# Nanobody mutations at a helix-and-loop surface of OhrR

The nanobody covered a mostly helical surface of OhrR, the hydroperoxide stress response regulator from Limnobacter, where hydrophobic side chains and exposed loop backbone lay among polar and charged residues. All structures and effects on binding were computed, and none was tested experimentally.

Target sequence: MKFENPLALENQLCFSLYATSLAITQVYKPMLAALGLTFPQYLVMLILWKEDGVSLISIARQLGQQPGALTPVIKRMAEQGLLTRNRSSADERQLQIYLTETGKAIREQVVHVQSCVFEKCGMSPEELLRLKGELDELRDRLLEDTP

Starting nanobody: QVQLVESGGGPVEAGGSLRLSCAASGRTSSIVRMAWFRQAPGKEREFLSVLFLKVNTTSIADSVKGRFTMSRDPAKITVYLQMNGLKPEDTAVYYCAAVVRVLLPGGDDYDNTRDWGQGTQVTVSS

Here is the predicted structure of the unmutated complex.
């Protein structure tokens, strides 16, 4: 397949992914701020709401981030009373992260955020699931053979 | 930063009721949520309830659901904890907390901090 101008910004898949990520983050931000969350904190919460007591390294891996980049996010969440950190005896980077009751309580409030975001997308549930599936498959192919 | 002052504690007999108040002052427009905690002697602070001020909703810990209710004064930043059916194991210092949104240097991102009140003693006699 050829694009008429293969170097034009509007023809770049990388730009479409980048710009879409920024746009959806901006939709989330004001609603999350009303709950006292930043977007990175929200992603951490999604992991913990599924499985409590996971390591910082596991959270970083799931988010595609280095543990060092996640450490200040987790520290601030602990200071806000959303989670607690229990250190592994051997390695600080192997902190086990647990939700507090406050962190668990926020889960019920997030349902309204998701409903608003779905409405803003203007797509049917079937269209959204198809898009997510295509993006997930692309991500898996791009990460193939990554150590 | 906000200042939080709890009141309404004191002695009460088992089965009785108390209403705690927490009045906030200072940068109250920056508060995103307020919460009640308690701490019995020798124990860690226990979460009881949270109010999300910007969306005006509450959540109550399972351990006190059905007995405790959190509410607010719509005219000012004062939150209440209504405690019914009190038991001796409810004896503790009760604390109010507020999470405050703080704009980071540069002005295009923010963080949150948590401020605590001094606490009010609740003593439930059997």
């Amino acid at each position: 397949m050829k694009f008429e101008n293969p170097l034009a910004l509007e023809n770049q898949l990388c730009f479409s992914l980048y710009a879409t990520s920024l746009a959806i983050t901006q939709v989330y931000k004001p609603m999350l701020a009303a709950l006292g969350l930043t977007f990175p904190q929200y992603l951490v919460m999604l992991i913990l709401w599924k499985e409590d007591g996971v390591s910082l390294i596991s959270i970083a891996r799931q988010l595609g981030q280095q543990p060092g980049a996640l450490t200040p996010v987790i520290k601030r969440m602990a200071e806000q009373g959303l989670l607690t950190r229990n250190r592994s005896s051997a390695d600080e980077r192997q902190l086990q992260i647990y939700l507090t009751e406050t962190g668990k309580a926020i889960r019920e409030q997030v349902v309204h955020v998701q409903s608003c975001v779905f409405e803003k997308c203007g797509m049917s549930p079937e269209e959204l699931l198809r898009l997510k599936g295509e993006l997930d498959e692309l991500r898996d192919r791009l990460l193939e053979d990554t150590p | 930063q906000v200042q939080l002052v709890e009141s309404g504690g004191g002695p009460v007999e088992a089965g009785g009721s108390l209403r705690l108040s927490c009045a906030a002052s200072g940068r109250t427009s920056s508060i995103v949520r307020m919460a009640w905690f308690r701490q019995a002697p020798g124990k860690e602070r226990e979460f009881l309830s949270v109010l999300f001020l910007k969306v005006n909703t509450t959540s109550i810990a399972d351990s006190v659901k059905g007995r405790f209710t959190m509410s607010r004064d719509p005219a000012k930043i004062t939150v209440y904890l209504q405690m019914n059916g009190l038991k001796p194991e409810d004896t503790a210092v009760y604390y109010c907390a507020a999470v405050v949104r703080v704009l980071l240097p540069g002005g295009d991102d923010y963080d949150n901090t948590r401020d605590w009140g001094q606490g009010t003693q609740v003593t439930v006699s059997s």

Numbering runs sequentially along each chain, not by an antibody scheme. Each design carried one nanobody mutation and was compared with the incumbent, the best design up to that point.

## F to L at position 52

Changing F to L at position 52 in CDR2 made binding less likely, by the model. F52 had packed against target L35, I106 and Q109, and the mutant had no reliable pose. Leucine is also hydrophobic, but may be too small to cover this patch.

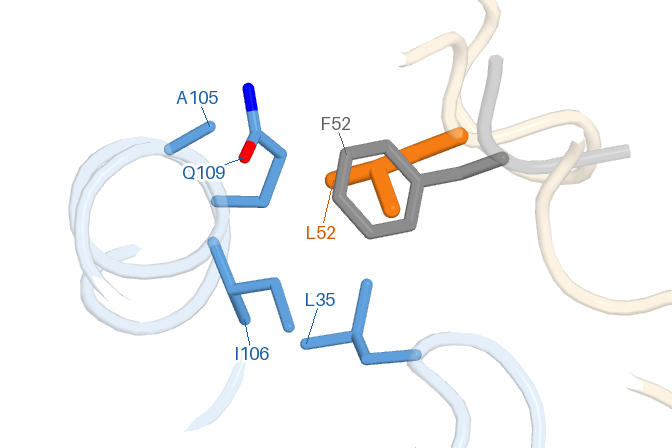
F to L at position 52 near target L35, I106 and Q109, with the old side chain gray, the new one orange and target residues blue. The close-ups each come from a single predicted structure, whose polar contacts are dashed; some don't hold up in repeat predictions, and the text doesn't count them.

## Y to D at position 110

With Y to D at position 110 in CDR3, the model rated binding less likely. Y110 had only grazed target T38, which does little to explain why the aspartate design could not be placed with confidence.

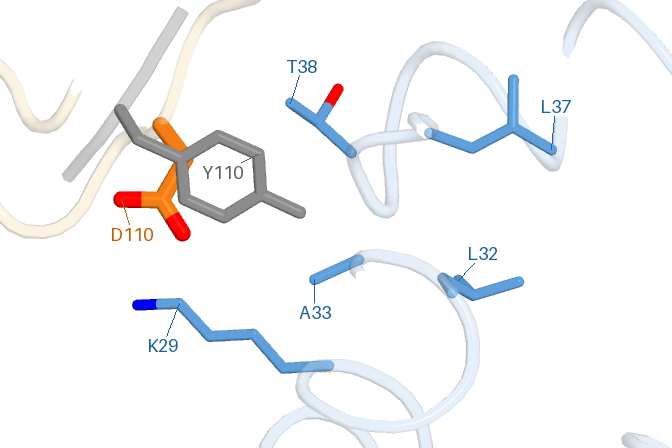
Y to D at position 110 near target K29, A33 and T38.

## Y to F at position 110

The Y to F mutation at position 110 also lowered the predicted likelihood of binding. Removing just the hydroxyl left the pose uncertain, suggesting that a ring alone was insufficient.

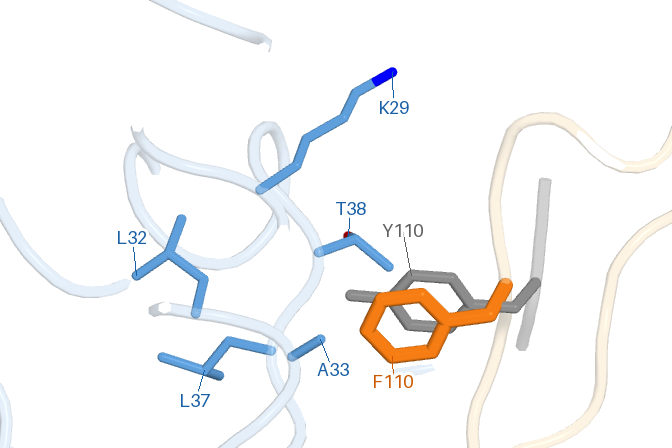
Y to F at position 110 near target K29, A33 and T38.

## S to K at position 59

A design with S to K at position 59 in CDR2 was less likely to bind, by the model. Serine had lightly touched target A105. Lysine might have paired with nearby target E108, but no dependable pose emerged, perhaps because the long side chain fitted poorly.

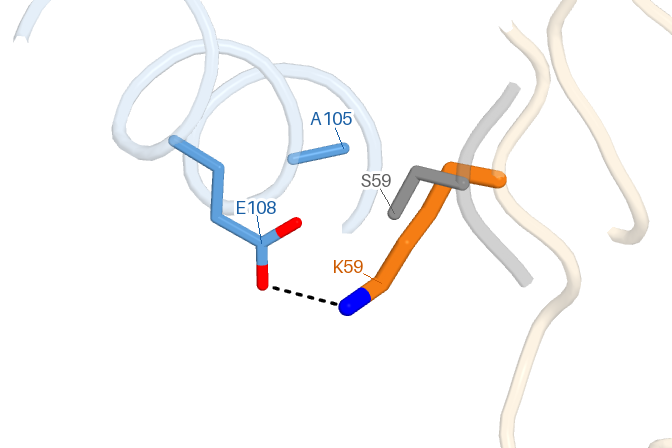
S to K at position 59 near target A105 and E108.

## Y to N at position 110

The model judged binding less likely after Y to N at position 110, and the complex was again poorly defined. Neither a ring nor a small polar group had substituted for tyrosine, so both features may matter, although its slight contact did not show why.

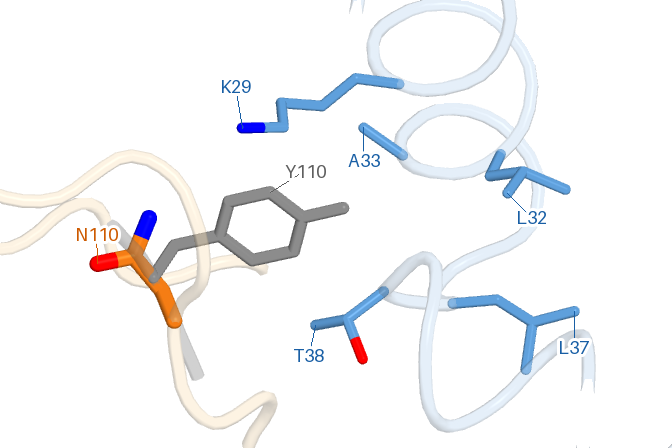
Y to N at position 110 near target K29, A33 and T38.

## T to R at position 57

T to R at position 57 in CDR2 reduced the modeled chance of binding. Threonine had hydrogen-bonded to target Q109, whereas the mutant lacked a credible pose. Arginine also donates hydrogen bonds, but was probably too long for this one.

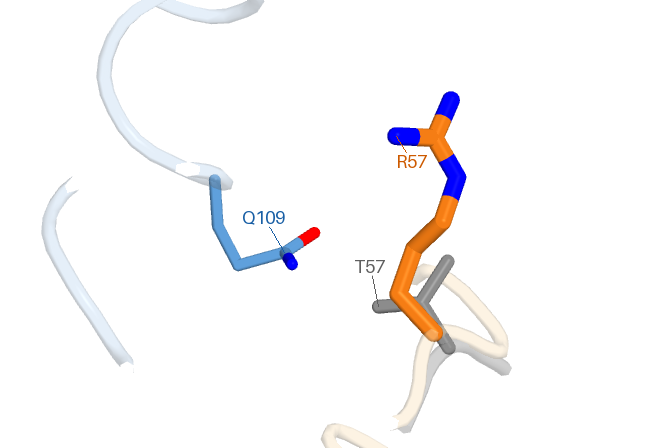
T to R at position 57 near target Q109.

## R to K at position 114

Changing R to K at position 114 in CDR3 left the nanobody less likely to bind in the model. Arginine had rested against target Q80, and the lysine design could not be positioned reliably. Keeping the positive charge was evidently not enough.

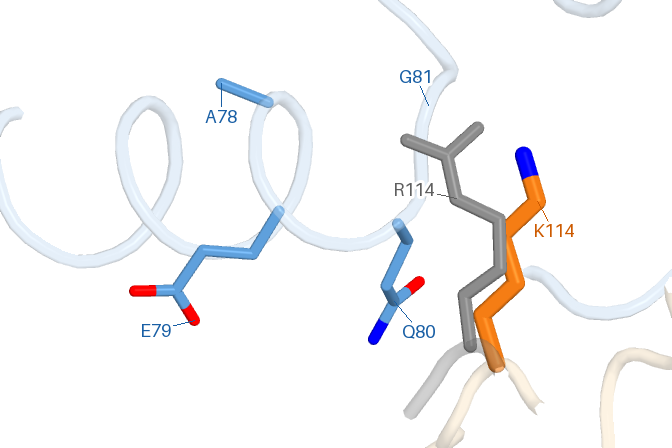
R to K at position 114 near target E79, Q80 and G81.

## V to Y at position 55

With V to Y at position 55 in CDR2, binding became more likely, by the model. Valine had barely reached target L35 and Q109, while tyrosine packed against A34 and L35, plausibly covering more hydrophobic surface. Elsewhere, nanobody N112 traded its side-chain hydrogen bond to target Q80 for backbone bonds to R76 and Q80. This design became the incumbent.

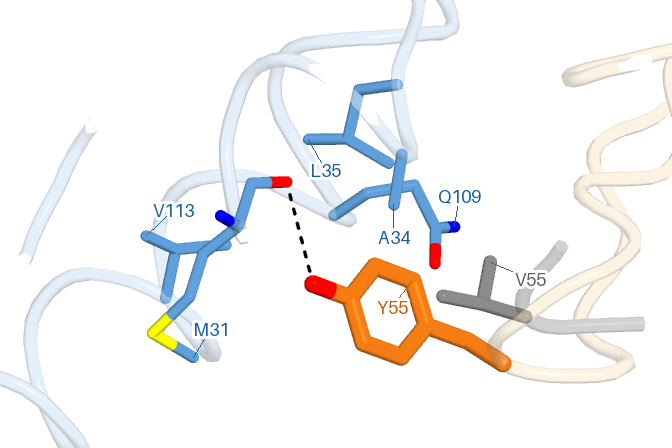
V to Y at position 55 near target M31, A34 and L35.

## N to D at position 112

N to D at position 112 in CDR3 made predicted binding far less likely. Asparagine had packed on target G36 and hydrogen-bonded to its backbone, and the mutant had no trustworthy pose. Aspartate is similar in size, so the likely problem was a negative charge pressed against the loop's carbonyl oxygens.

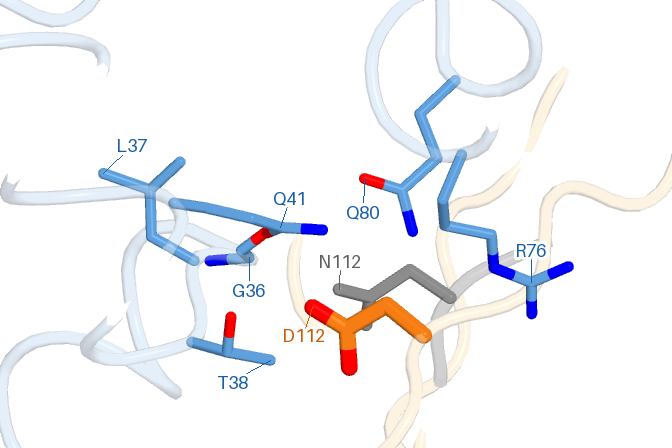
N to D at position 112 near target G36, R76 and Q80.

## R to K at position 33

By the model, R to K at position 33 in CDR1 gave a design less likely to bind. Arginine had hydrogen-bonded to the backbone of target L35. With lysine the pose was unresolved, possibly because its shorter side chain could not reproduce that bond.

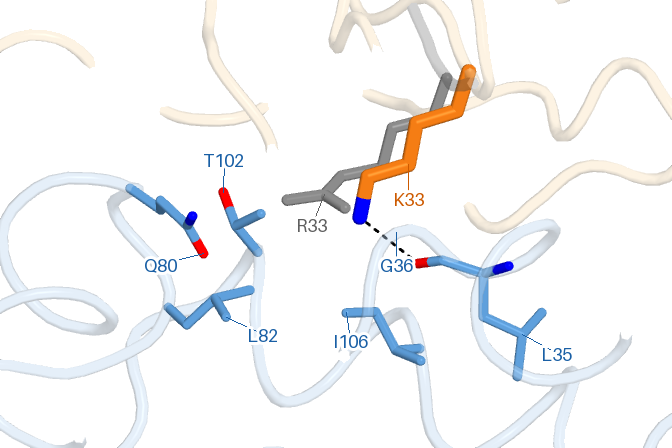
R to K at position 33 near target L35 and G36.

## R to N at position 114

The R to N mutation at position 114 raised the predicted likelihood of binding. In the incumbent, arginine had only skimmed target E79, Q80 and G81. Asparagine hydrogen-bonded to the Q80 backbone, suggesting that a short amide suited this spot better than either long, basic side chain. Nanobody Y55 also gained packing against target H112. The mutation was carried forward.

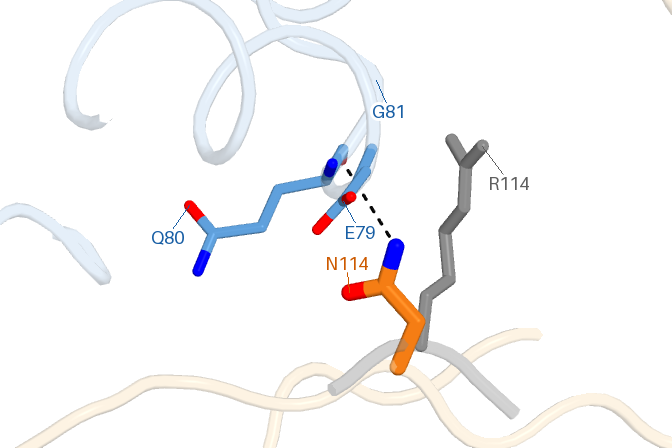
R to N at position 114 near target E79, Q80 and G81.

## R to H at position 33

After R to H at position 33, the model considered binding less likely. Histidine lost the hydrogen bond to the target L35 backbone and only brushed L35 and T102, probably for lack of reach.

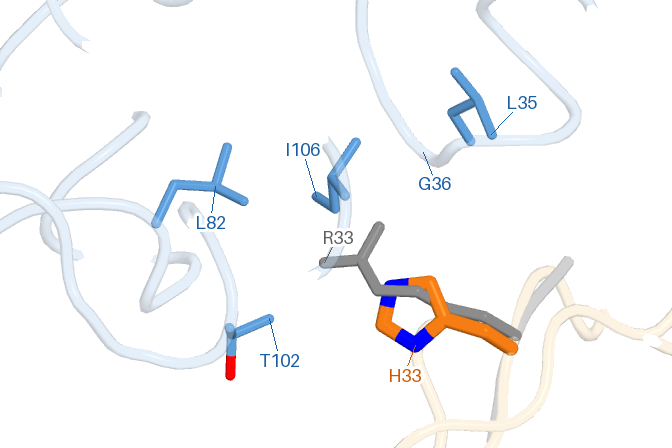
R to H at position 33 near target L35 and T102.

## R to Y at position 33

A design with R to Y at position 33 was less likely to bind, by the model. Tyrosine hydrogen-bonded to target Q80 and packed on T102, but gave up the L35 backbone bond. Although nanobody N112 gained packing on Q80, nanobody Y110 lost its packing on target K29 and its bond to the A33 backbone, and nanobody D111 lost its bond to Q80. The new contacts apparently did not offset these losses.

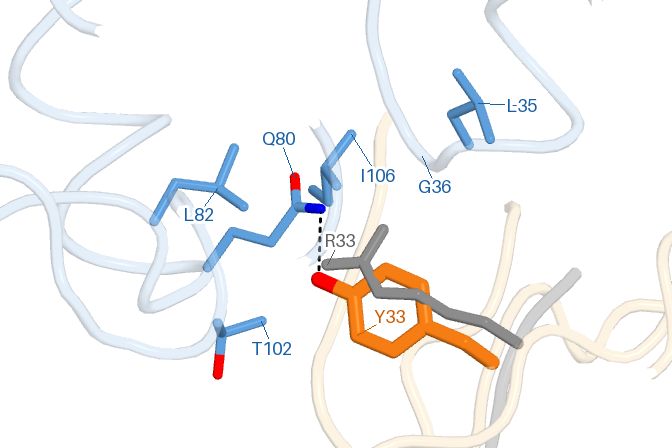
R to Y at position 33 near target L35, Q80 and T102.

## N to F at position 112

Changing N to F at position 112 made the nanobody more likely to bind in the model. Phenylalanine gave up the hydrogen bond to target G36 but packed across A33, G36, L37 and T38, while its backbone still bonded to R76 and Q80. Nanobody Y110 lost its bonds to the target A33 and L37 backbone and its packing on L37. Broad, uncharged coverage of the loop seemed to outweigh these losses, and this design became the incumbent.

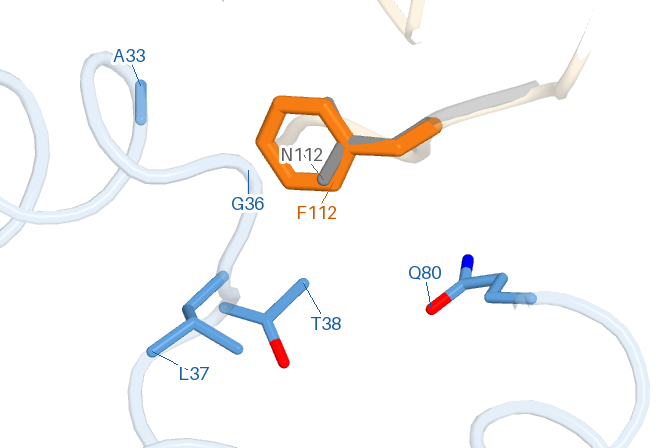
N to F at position 112 near target A33, G36, L37 and T38.

## Y to D at position 55

Y to D at position 55 lowered the modeled chance of binding. Tyrosine had hydrogen-bonded to the backbone of target M31 and packed against A34, L35 and H112, whereas aspartate merely grazed Q109. Like the original valine, it was probably too short to fill this site.

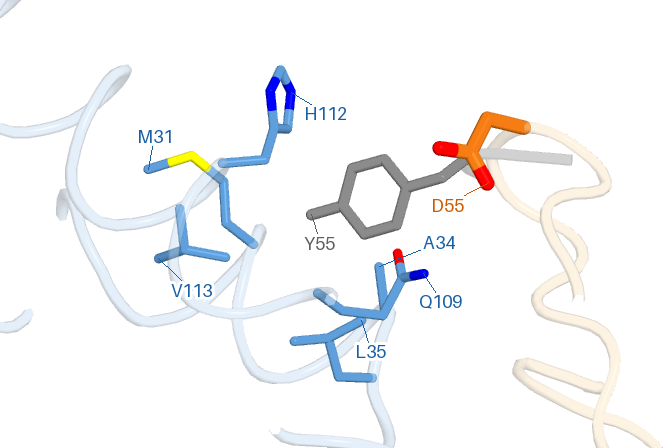
Y to D at position 55 near target M31, A34, L35 and H112.

## S to A at position 59

With S to A at position 59, the nanobody was about as likely to bind as before, by the model. Serine had by then formed a hydrogen bond to target E108, while alanine only lightly touched A105. Given the lysine result, small size appeared to matter more than that bond. The incumbent was retained.

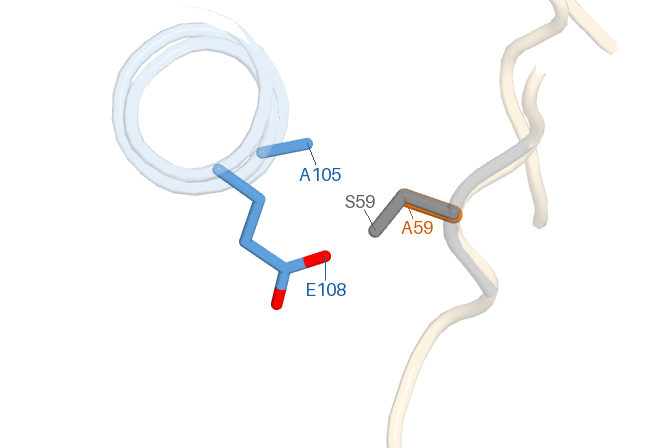
S to A at position 59 near target A105 and E108.

## The final design

The best design combined V to Y at position 55, R to N at position 114 and N to F at position 112. By the model, it was far more likely to bind than the starting nanobody, and its interface was predicted with confidence.

Final nanobody: QVQLVESGGGPVEAGGSLRLSCAASGRTSSIVRMAWFRQAPGKEREFLSVLFLKYNTTSIADSVKGRFTMSRDPAKITVYLQMNGLKPEDTAVYYCAAVVRVLLPGGDDYDFTNDWGQGTQVTVSS

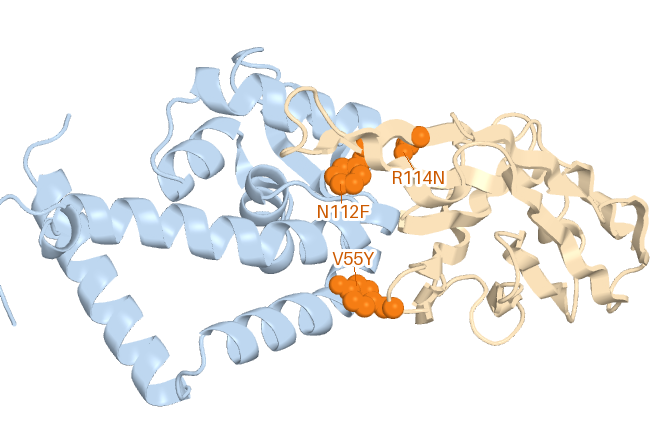
The final complex, with the target pale blue, the nanobody pale orange and side chains that differ from the start as orange spheres.

## What this surface wants from a binder

The predictions favored aromatic side chains around the target's A33 to T38 stretch: nanobody F52 against L35, I106 and Q109, Y55 against A34, L35 and H112, and F112 across the loop. Tyrosine was preferred at position 110 in the starting design, for reasons the contacts left unclear.

They also favored polar side chains of suitable length: nanobody R33 for the target L35 backbone, T57 for Q109 and N114 for the Q80 backbone. Position 59 accepted serine or alanine. Nanobody D109 and D111 formed salt bridges with target K29 and R76, respectively, and framework F47 packed on target E101, T102 and A105, but these three positions were never varied.

The predictions argued against aspartate at nanobody positions 55, 110 and especially 112, against long, basic side chains at 57, 59 and 114, and against leucine at 52 or lysine, histidine or tyrosine at 33.